# Redesigning a minibinder for a Streptomycetaceae ATP/GTP binding protein

The target was an ATP/GTP binding protein from Streptomycetaceae.

Target sequence: MKAAGRQSGPVVYLLVGLTGSGKTTYTRRRLEPSGAVRLSVDERVHARHGRYGVDYPERDYFALETPVVAEVREELVERVATGQDVVLDHGLWTRAARDEWKKLVEEAGGSPRLLYFLVVDDHVIPQG

Starting binder sequence: MKKIFLVFSETKGEIIVYSKNEVKFFNMDSKKDRKKIIKFLQKRGFSKKKVIKALKKLLKMIEN

A model of the two together, with the target as the first chain:
Amino acid sequence: MKAAGRQSGPVVYLLVGLTGSGKTTYTRRRLEPSGAVRLSVDERVHARHGRYGVDYPERDYFALETPVVAEVREELVERVATGQDVVLDHGLWTRAARDEWKKLVEEAGGSPRLLYFLVVDDHVIPQG
Amino acid sequence: MKKIFLVFSETKGEIIVYSKNEVKFFNMDSKKDRKKIIKFLQKRGFSKKKVIKALKKLLKMIEN
Repeated sequence: MKAAGRQSGPVVYLLVGLTGSGKTTYTRRRLEPSGAVRLSVDERVHARHGRYGVDYPERDYFALETPVVAEVREELVERVATGQDVVLDHGLWTRAARDEWKKLVEEAGGSPRLLYFLVVDDHVIPQG
Repeated sequence: MKKIFLVFSETKGEIIVYSKNEVKFFNMDSKKDRKKIIKFLQKRGFSKKKVIKALKKLLKMIEN
């Protein structure tokens, strides 16, 4: 039985993996039921600006993403300060990005936990 | 379409093998447990070669 190291701060799960690697499934089945709040940059960009490369040119994505990332940073800090566990669903493919978010979580008083996702299947999943 | 997900928890040193119906935990630092992952996935229709390739790819993601 693991002692509650959480007395030192909420856990922030930092998800690493490509689309289709099981991040959303794992989050909804294992992390959100335990009370973690999911913050997804891509979903917010989609809700705000529509479909990538359809409702705006692909080259505009990072300009549209930037203010969303800033908002997610602020919300992450706020939720950690109020004692909530958080799941960050944002592309954390590079070590630099992972280190930056880990530092933000630590500075906010949270405990970062990196989770790396890979799908194993025998078939290429049809994309349409 | 069979999907099994590998989730590596860096803090715990664990690999979680996760599917629609199953969740199993393995210690990544244990040679015995790594062999168990291979056996577990072979029982579910994945070749040893494919499983080893997937584990190597996961380690590569961690190092990136």

Every structure and binding change described here was predicted by a computational model, and none was measured.

## Step 1: V23W+F46N

What V23W+F46N produced was essentially unaltered predicted binding. In the binder's third strand, Val23 had only grazed target Arg30, whereas the larger Trp23 lay against both Arg30 and Tyr26. Meanwhile, binder Asn46 gave up the contacts Phe46 had made with the target's Val120, Asp121 and Asp122. A gain and a loss may have cancelled, or neither may have mattered much. The starting design remained the parent sequence.

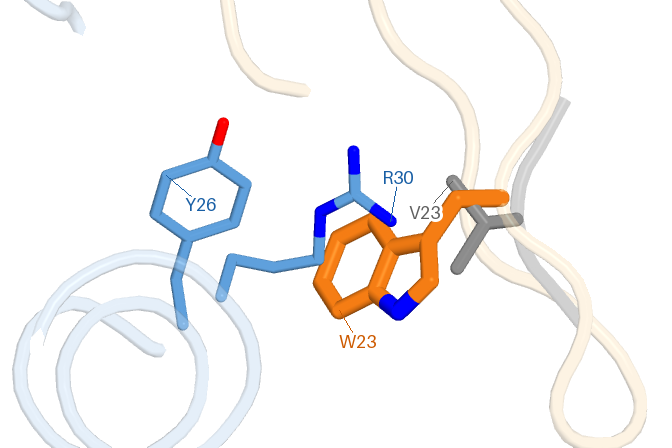
V23W beside target Tyr26 and Arg30, with the old side chain in gray, the new one in orange and target residues in blue. Only one of the repeated predictions is pictured each time, with dashes for its possible hydrogen bonds; only those that persist from model to model count as bonds in the text.

## Step 2: F5Y+F8Y

Under F5Y+F8Y, predicted affinity for the target held steady. Each swap added a hydroxyl to a ring in the binder's first strand. Tyr5 still rested against target Ser21, Gly22 and Val119, and Tyr8 kept both the packing and the backbone hydrogen bond with target Tyr116. The hydroxyls apparently found nothing useful to do, and neither swap was kept.

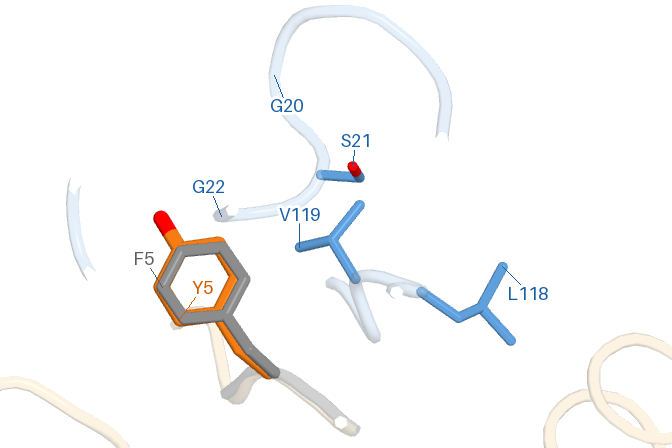
F5Y with target Ser21, Gly22 and Val119.

## Step 3: V7F

V7F made predicted binding much weaker. Val7, in the binder's first strand, had nestled among target Tyr26, Leu115 and Phe117. With phenylalanine there, the binder could not be placed reliably, so there were no new contacts to inspect. A likely explanation is that this hydrophobic site had room for a compact side chain but not for a ring. Val7 stayed.

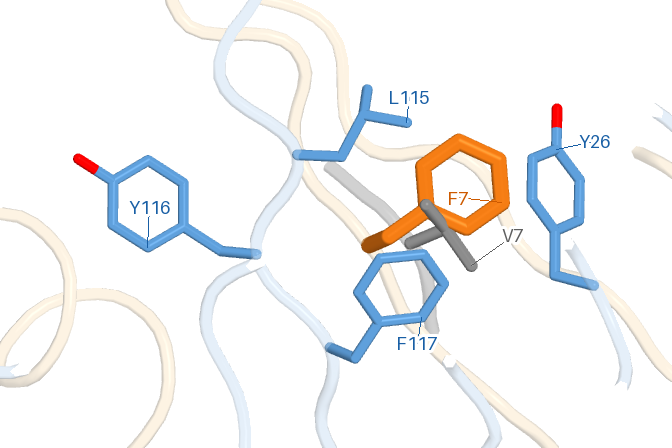
V7F among target Tyr26, Leu115, Tyr116 and Phe117.

## Step 4: I62V

The modelled interface after I62V was more stable. In the binder's second helix, Val62 still leaned on target Tyr116 as Ile62 had, and its backbone gained a hydrogen bond to target Arg98. Binder Glu10 also picked up a hydrogen bond to Tyr116. Trimming a carbon may have let the helix and nearby loop settle more comfortably around that tyrosine. This variant became the parent sequence.

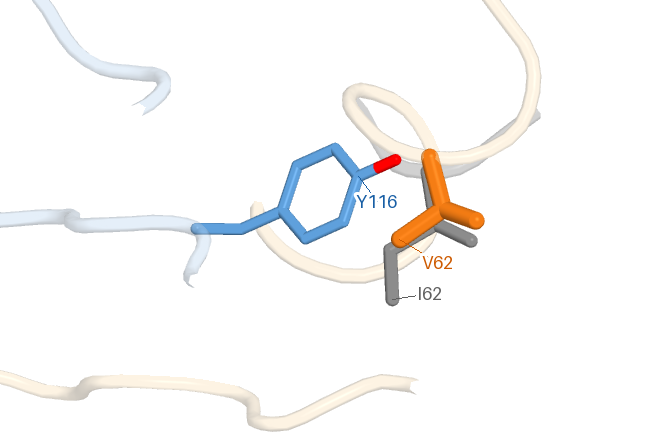
I62V next to target Tyr116.

## Step 5: F8Y+V23E

Once F8Y+V23E was in place, the binder was predicted to bind about as before. Binder Tyr8 preserved the contacts of Phe8 with target Tyr116. Binder Glu23 reached target Arg30 and formed a salt bridge, where valine had hardly made contact. Charge pairs near water often repay little more than the cost of shedding it, which could explain the flat result. Both swaps were dropped.

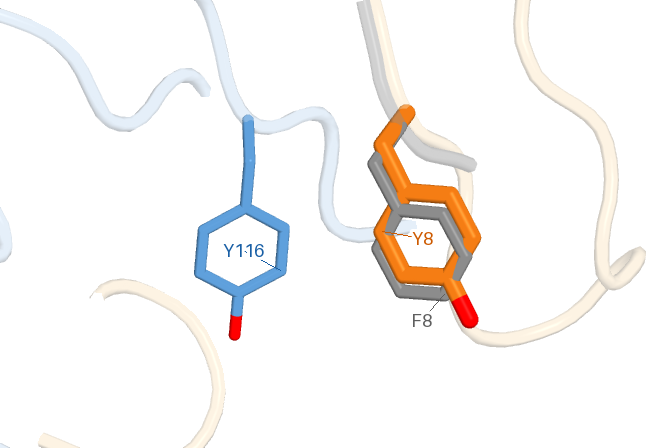
F8Y next to target Tyr116.

## Step 6: F8N+Y18E

With F8N+Y18E, the binder's predicted hold on the target loosened sharply. Binder Phe8 had rested on target Tyr116, and Tyr18, in the binder's second strand, on target Tyr26. Replacing both rings with smaller polar side chains left no trustworthy model of the complex. Lost aromatic packing was a plausible cause, but the damage could not be assigned to either swap alone. The parent sequence stood.

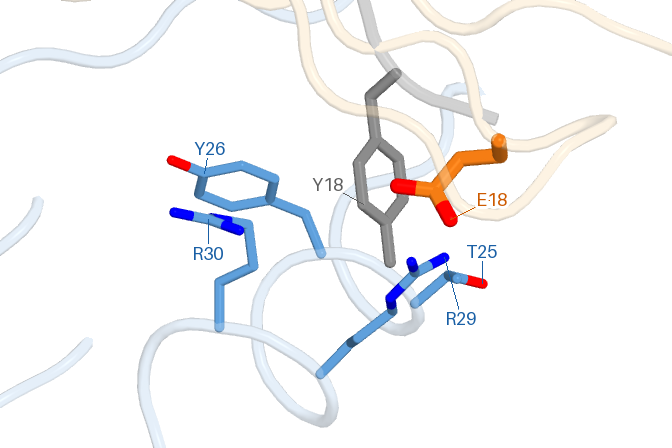
Y18E, laid onto the earlier design's pose, with target Thr25, Tyr26, Arg29 and Arg30.

## Step 7: F8Q

What F8Q produced was far weaker computed binding. Binder Gln8 kept the backbone hydrogen bond with target Tyr116 but no longer packed against it. Binder Glu10 also lost its contacts with Tyr116, pairing with target Lys102 instead, and binder Met61 parted from target Val16. The ring at position 8 therefore seemed to organize a whole patch, which the new salt bridge did not replace. Phe8 was retained.

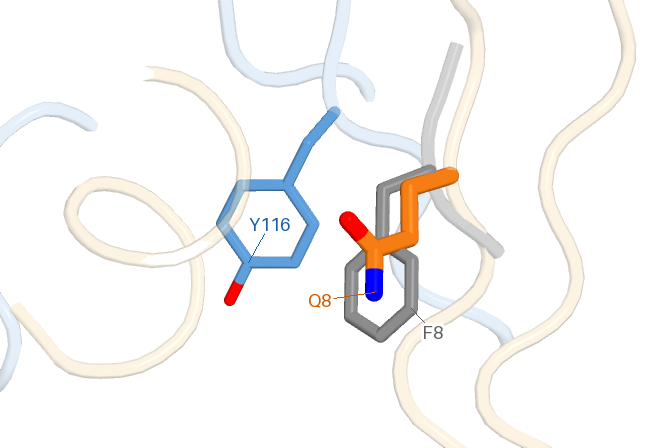
F8Q beside target Tyr116.

## Step 8: K20W+F46L

Under K20W+F46L, modelled affinity stayed level. Both positions lay in binder loops. Lys20 had made a hydrogen bond to target Arg29 through its backbone, while Trp20 merely brushed that residue. Leu46 took over from Phe46 against target Val120, suggesting that a smaller hydrophobic side chain could serve there. Neither swap was carried forward.

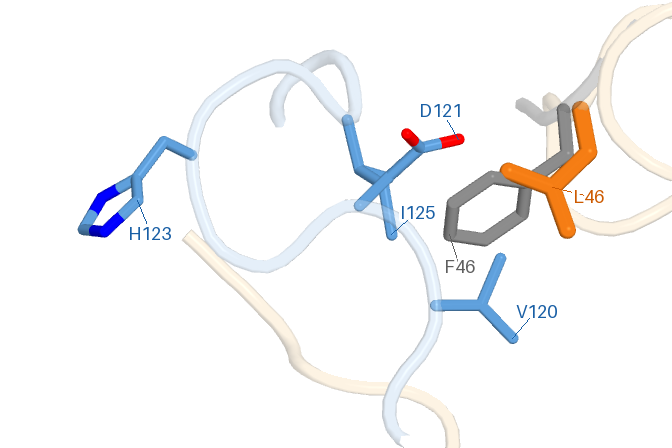
F46L with target Val120, Asp121, His123 and Ile125.

## Step 9: I4V+F5Y

I4V+F5Y made no appreciable difference to predicted binding. Just before the binder's first strand, Val4 kept the backbone hydrogen bond that Ile4 had made with target Val120 and added some packing against it. Binder Tyr5 again reproduced the contacts of Phe5. These conservative swaps left the local chemistry much as it was, and the parent sequence did not change.

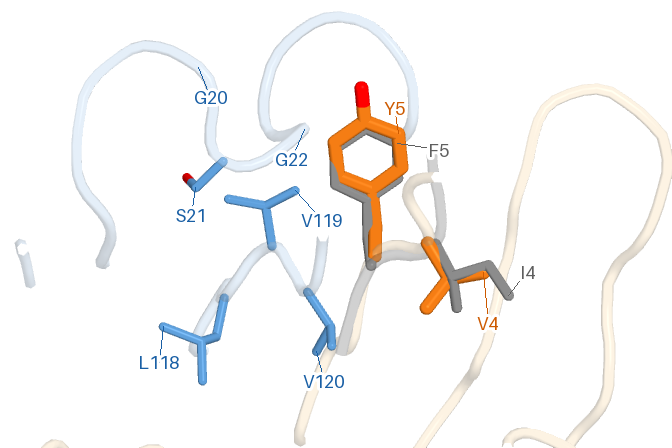
I4V and F5Y near target Ser21, Gly22, Val119 and Val120.

## Step 10: F8Y

The computed interface after F8Y was plausibly as stable as before. Binder Tyr8 held on to target Tyr116 by both backbone and ring, consistent with either aromatic residue suiting this site. Binder Glu10 stopped packing against Tyr116, and the backbones of binder Ser19 and Lys20 lost their hydrogen bonds to target Arg29, at no evident net cost. The swap was not kept.

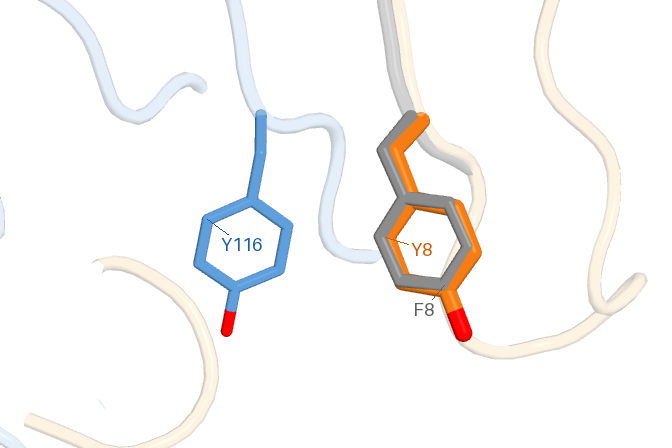
F8Y alongside target Tyr116.

## Step 11: F5T

Once F5T was introduced, the binder was expected to bind much as before. Binder Phe5 had spread over target Ser21, Gly22 and Val119, whereas the small, polar Thr5 hydrogen bonded to the backbone of Ser21. Elsewhere, binder Ile16 lost contact with target Tyr26, and binder Ser19 its bond to target Arg29. Position 5 evidently did not need a ring, but the parent sequence kept Phe5 at this step.

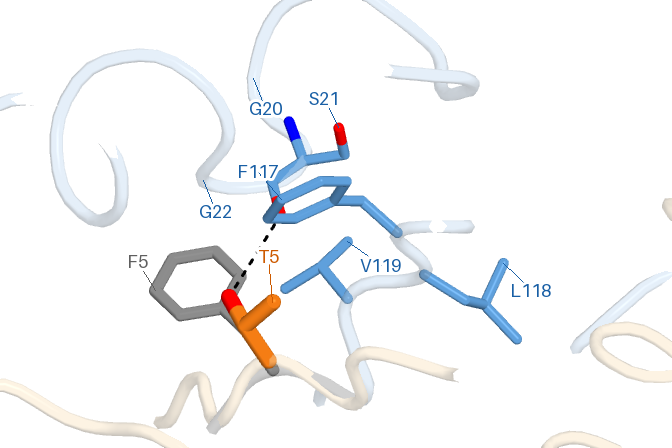
F5T with target Ser21, Gly22, Phe117 and Val119.

## Step 12: Q42M

With Q42M, the binder's predicted hold on the target was essentially unchanged. Position 42 lay in the binder's first helix, where neither glutamine nor methionine made lasting contact with the target. The more hydrophobic side chain presumably had no target surface to bury, and the swap was set aside.

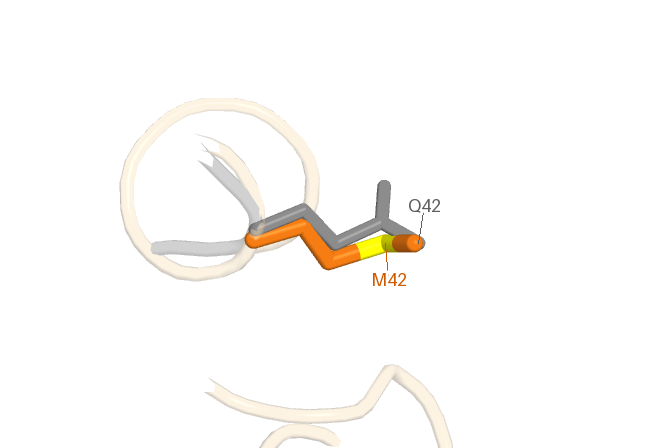
Q42M, with no target residue close enough to be drawn.

## Step 13: K20S+N64Y

What K20S+N64Y produced was about the same modelled binding. Binder Ser20 kept the backbone hydrogen bond to target Arg29, which needed no lysine side chain. At the binder's C-terminus, Asn64 had hydrogen bonded to the backbones of target Trp93 and Arg95, while Tyr64 only skimmed that region. Binder Glu63 lost its bond to Arg95 too, and binder Leu58 gained contact with target Phe117. The terminal bonds may have been worth little, as is common at flexible chain ends. Neither swap was kept.

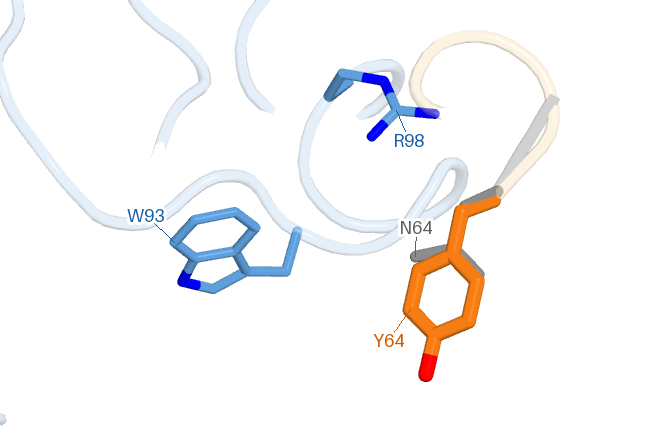
N64Y near target Trp93 and Arg98.

## Step 14: F5T+T11E

Under F5T+T11E, predicted affinity for the target went up. Binder Thr5 again traded ring packing for a hydrogen bond to the backbone of target Ser21. In the loop after the binder's first strand, Glu11 lay against target Arg113, which Thr11 had scarcely reached.

Because F5T alone had been neutral on the same parent sequence, the gain pointed to T11E, by itself or together with Thr5. A negative side chain probably suited the positive Arg113, especially with the binder's own positive Lys12 nearby, although no salt bridge appeared. Both swaps entered the parent sequence.

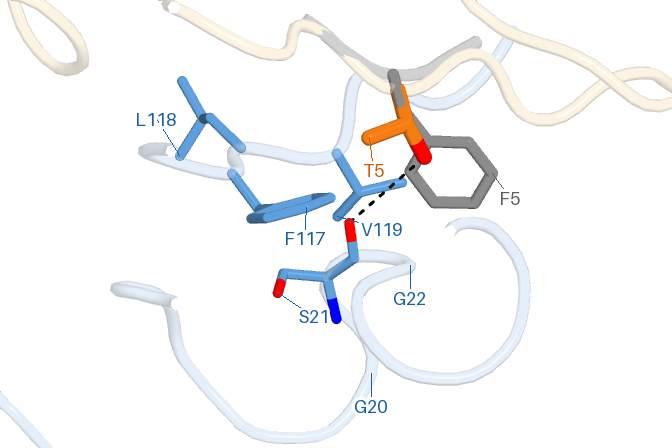
F5T beside target Ser21, Gly22, Phe117 and Val119.

## Step 15: F8M

F8M made computed binding far weaker. Like glutamine before it, binder Met8 kept the backbone hydrogen bond with target Tyr116 but lost the packing, and binder Glu10 again left Tyr116 for a salt bridge with target Lys102. Since methionine is hydrophobic, greasiness alone seemed insufficient here, and the site probably needed a flat, rigid ring. Phe8 stayed.

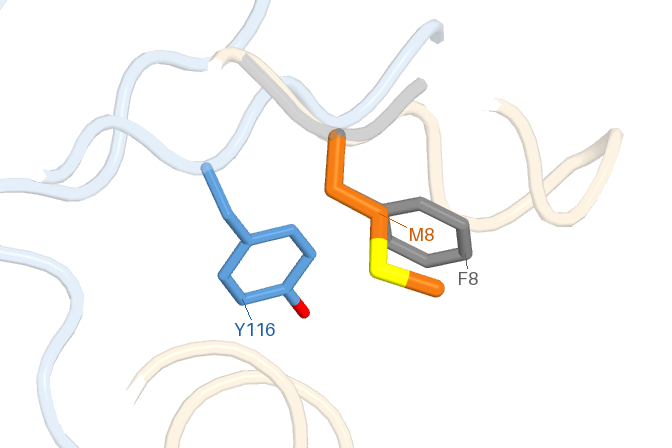
F8M next to target Tyr116.

## Step 16: T5V+L58I

The predicted interface after T5V+L58I was about as stable as before. Binder Val5, shaped like threonine but lacking its hydroxyl, touched target Ser21 without the hydrogen bond. In the binder's second helix, Ile58 kept the contacts of Leu58 with target Tyr116 and Leu118 and added Phe117. The extra packing may have offset the lost bond, or both may have been minor. The parent sequence was left alone.

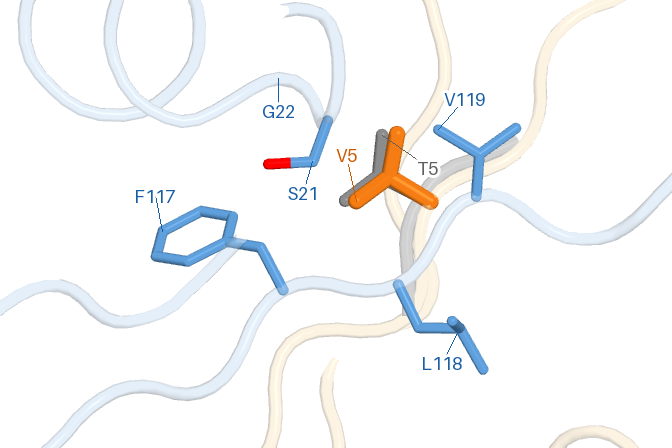
T5V with target Ser21, Gly22, Phe117 and Val119.

## Step 17: K3R+A54S

Once K3R+A54S was in place, the binder was predicted to bind more tightly. Near the binder's N-terminus, Arg3 lay against target Val119 just as Lys3 had. In its second helix, Ser54 settled against target Val120, which Ala54 had only grazed. Binder Thr5 and Leu58 both gained contact with target Phe117. This suggested a snugger fit along the target's strand, though neither swap was tested alone. Both were kept.

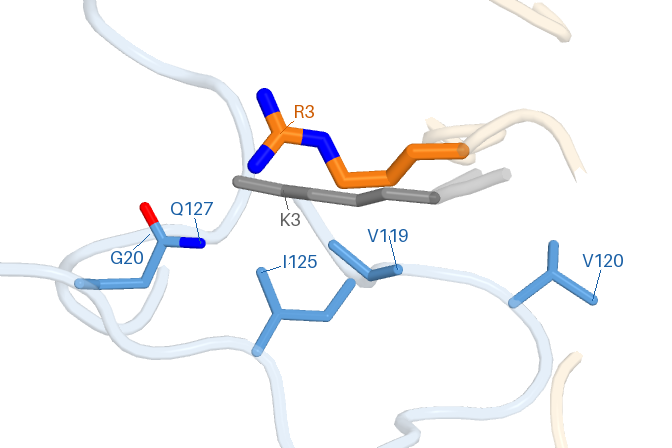
K3R near target Gly20, Val119, Val120, Ile125 and Gln127.

## The final design

The best design came from step 17 and carried K3R+F5T+T11E+A54S+I62V. It was predicted to bind far better than the starting design, and its interface was modelled with confidence.

Final binder sequence: MKRITLVFSEEKGEIIVYSKNEVKFFNMDSKKDRKKIIKFLQKRGFSKKKVIKSLKKLLKMVEN

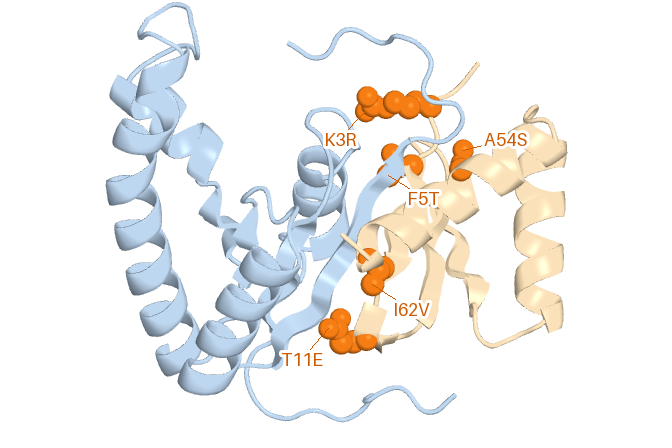
The whole final complex, with the target in pale blue, the binder in pale orange and the side chains that differ from the start as orange spheres.

## What this target wants from a binder

The predictions favored a binder that paired edge to edge with a target strand, with backbone hydrogen bonds from binder Ile4, Leu6, Phe8 and Glu10 to target Val120, Leu118, Tyr116 and Leu114, respectively. Along that pairing, they favored a compact valine at binder position 7, facing target Tyr26, Leu115 and Phe117, and phenylalanine or tyrosine at position 8, facing target Tyr116.

Around that core, the favored design covered target Tyr116 with hydrophobic Leu58, Met61 and Val62 from its second helix, with valine preferred over isoleucine at 62. It also set an acidic Glu11 beside target Arg113 and kept its Tyr18 ring against the target helix bearing Tyr26. Binder Arg3 and Ser54 were favored as a pair, near target Val119 and Val120. Binder position 5 accepted both rings and small branched residues, and positions 20, 23, 42, 46 and 64 tolerated the swaps tried.

The predictions argued against a bulky ring at binder position 7 and against removing the ring at position 8, even in favor of hydrophobic methionine. An added salt bridge or hydrogen bond was no guarantee of better predicted binding, and none made up for lost packing against target Tyr116.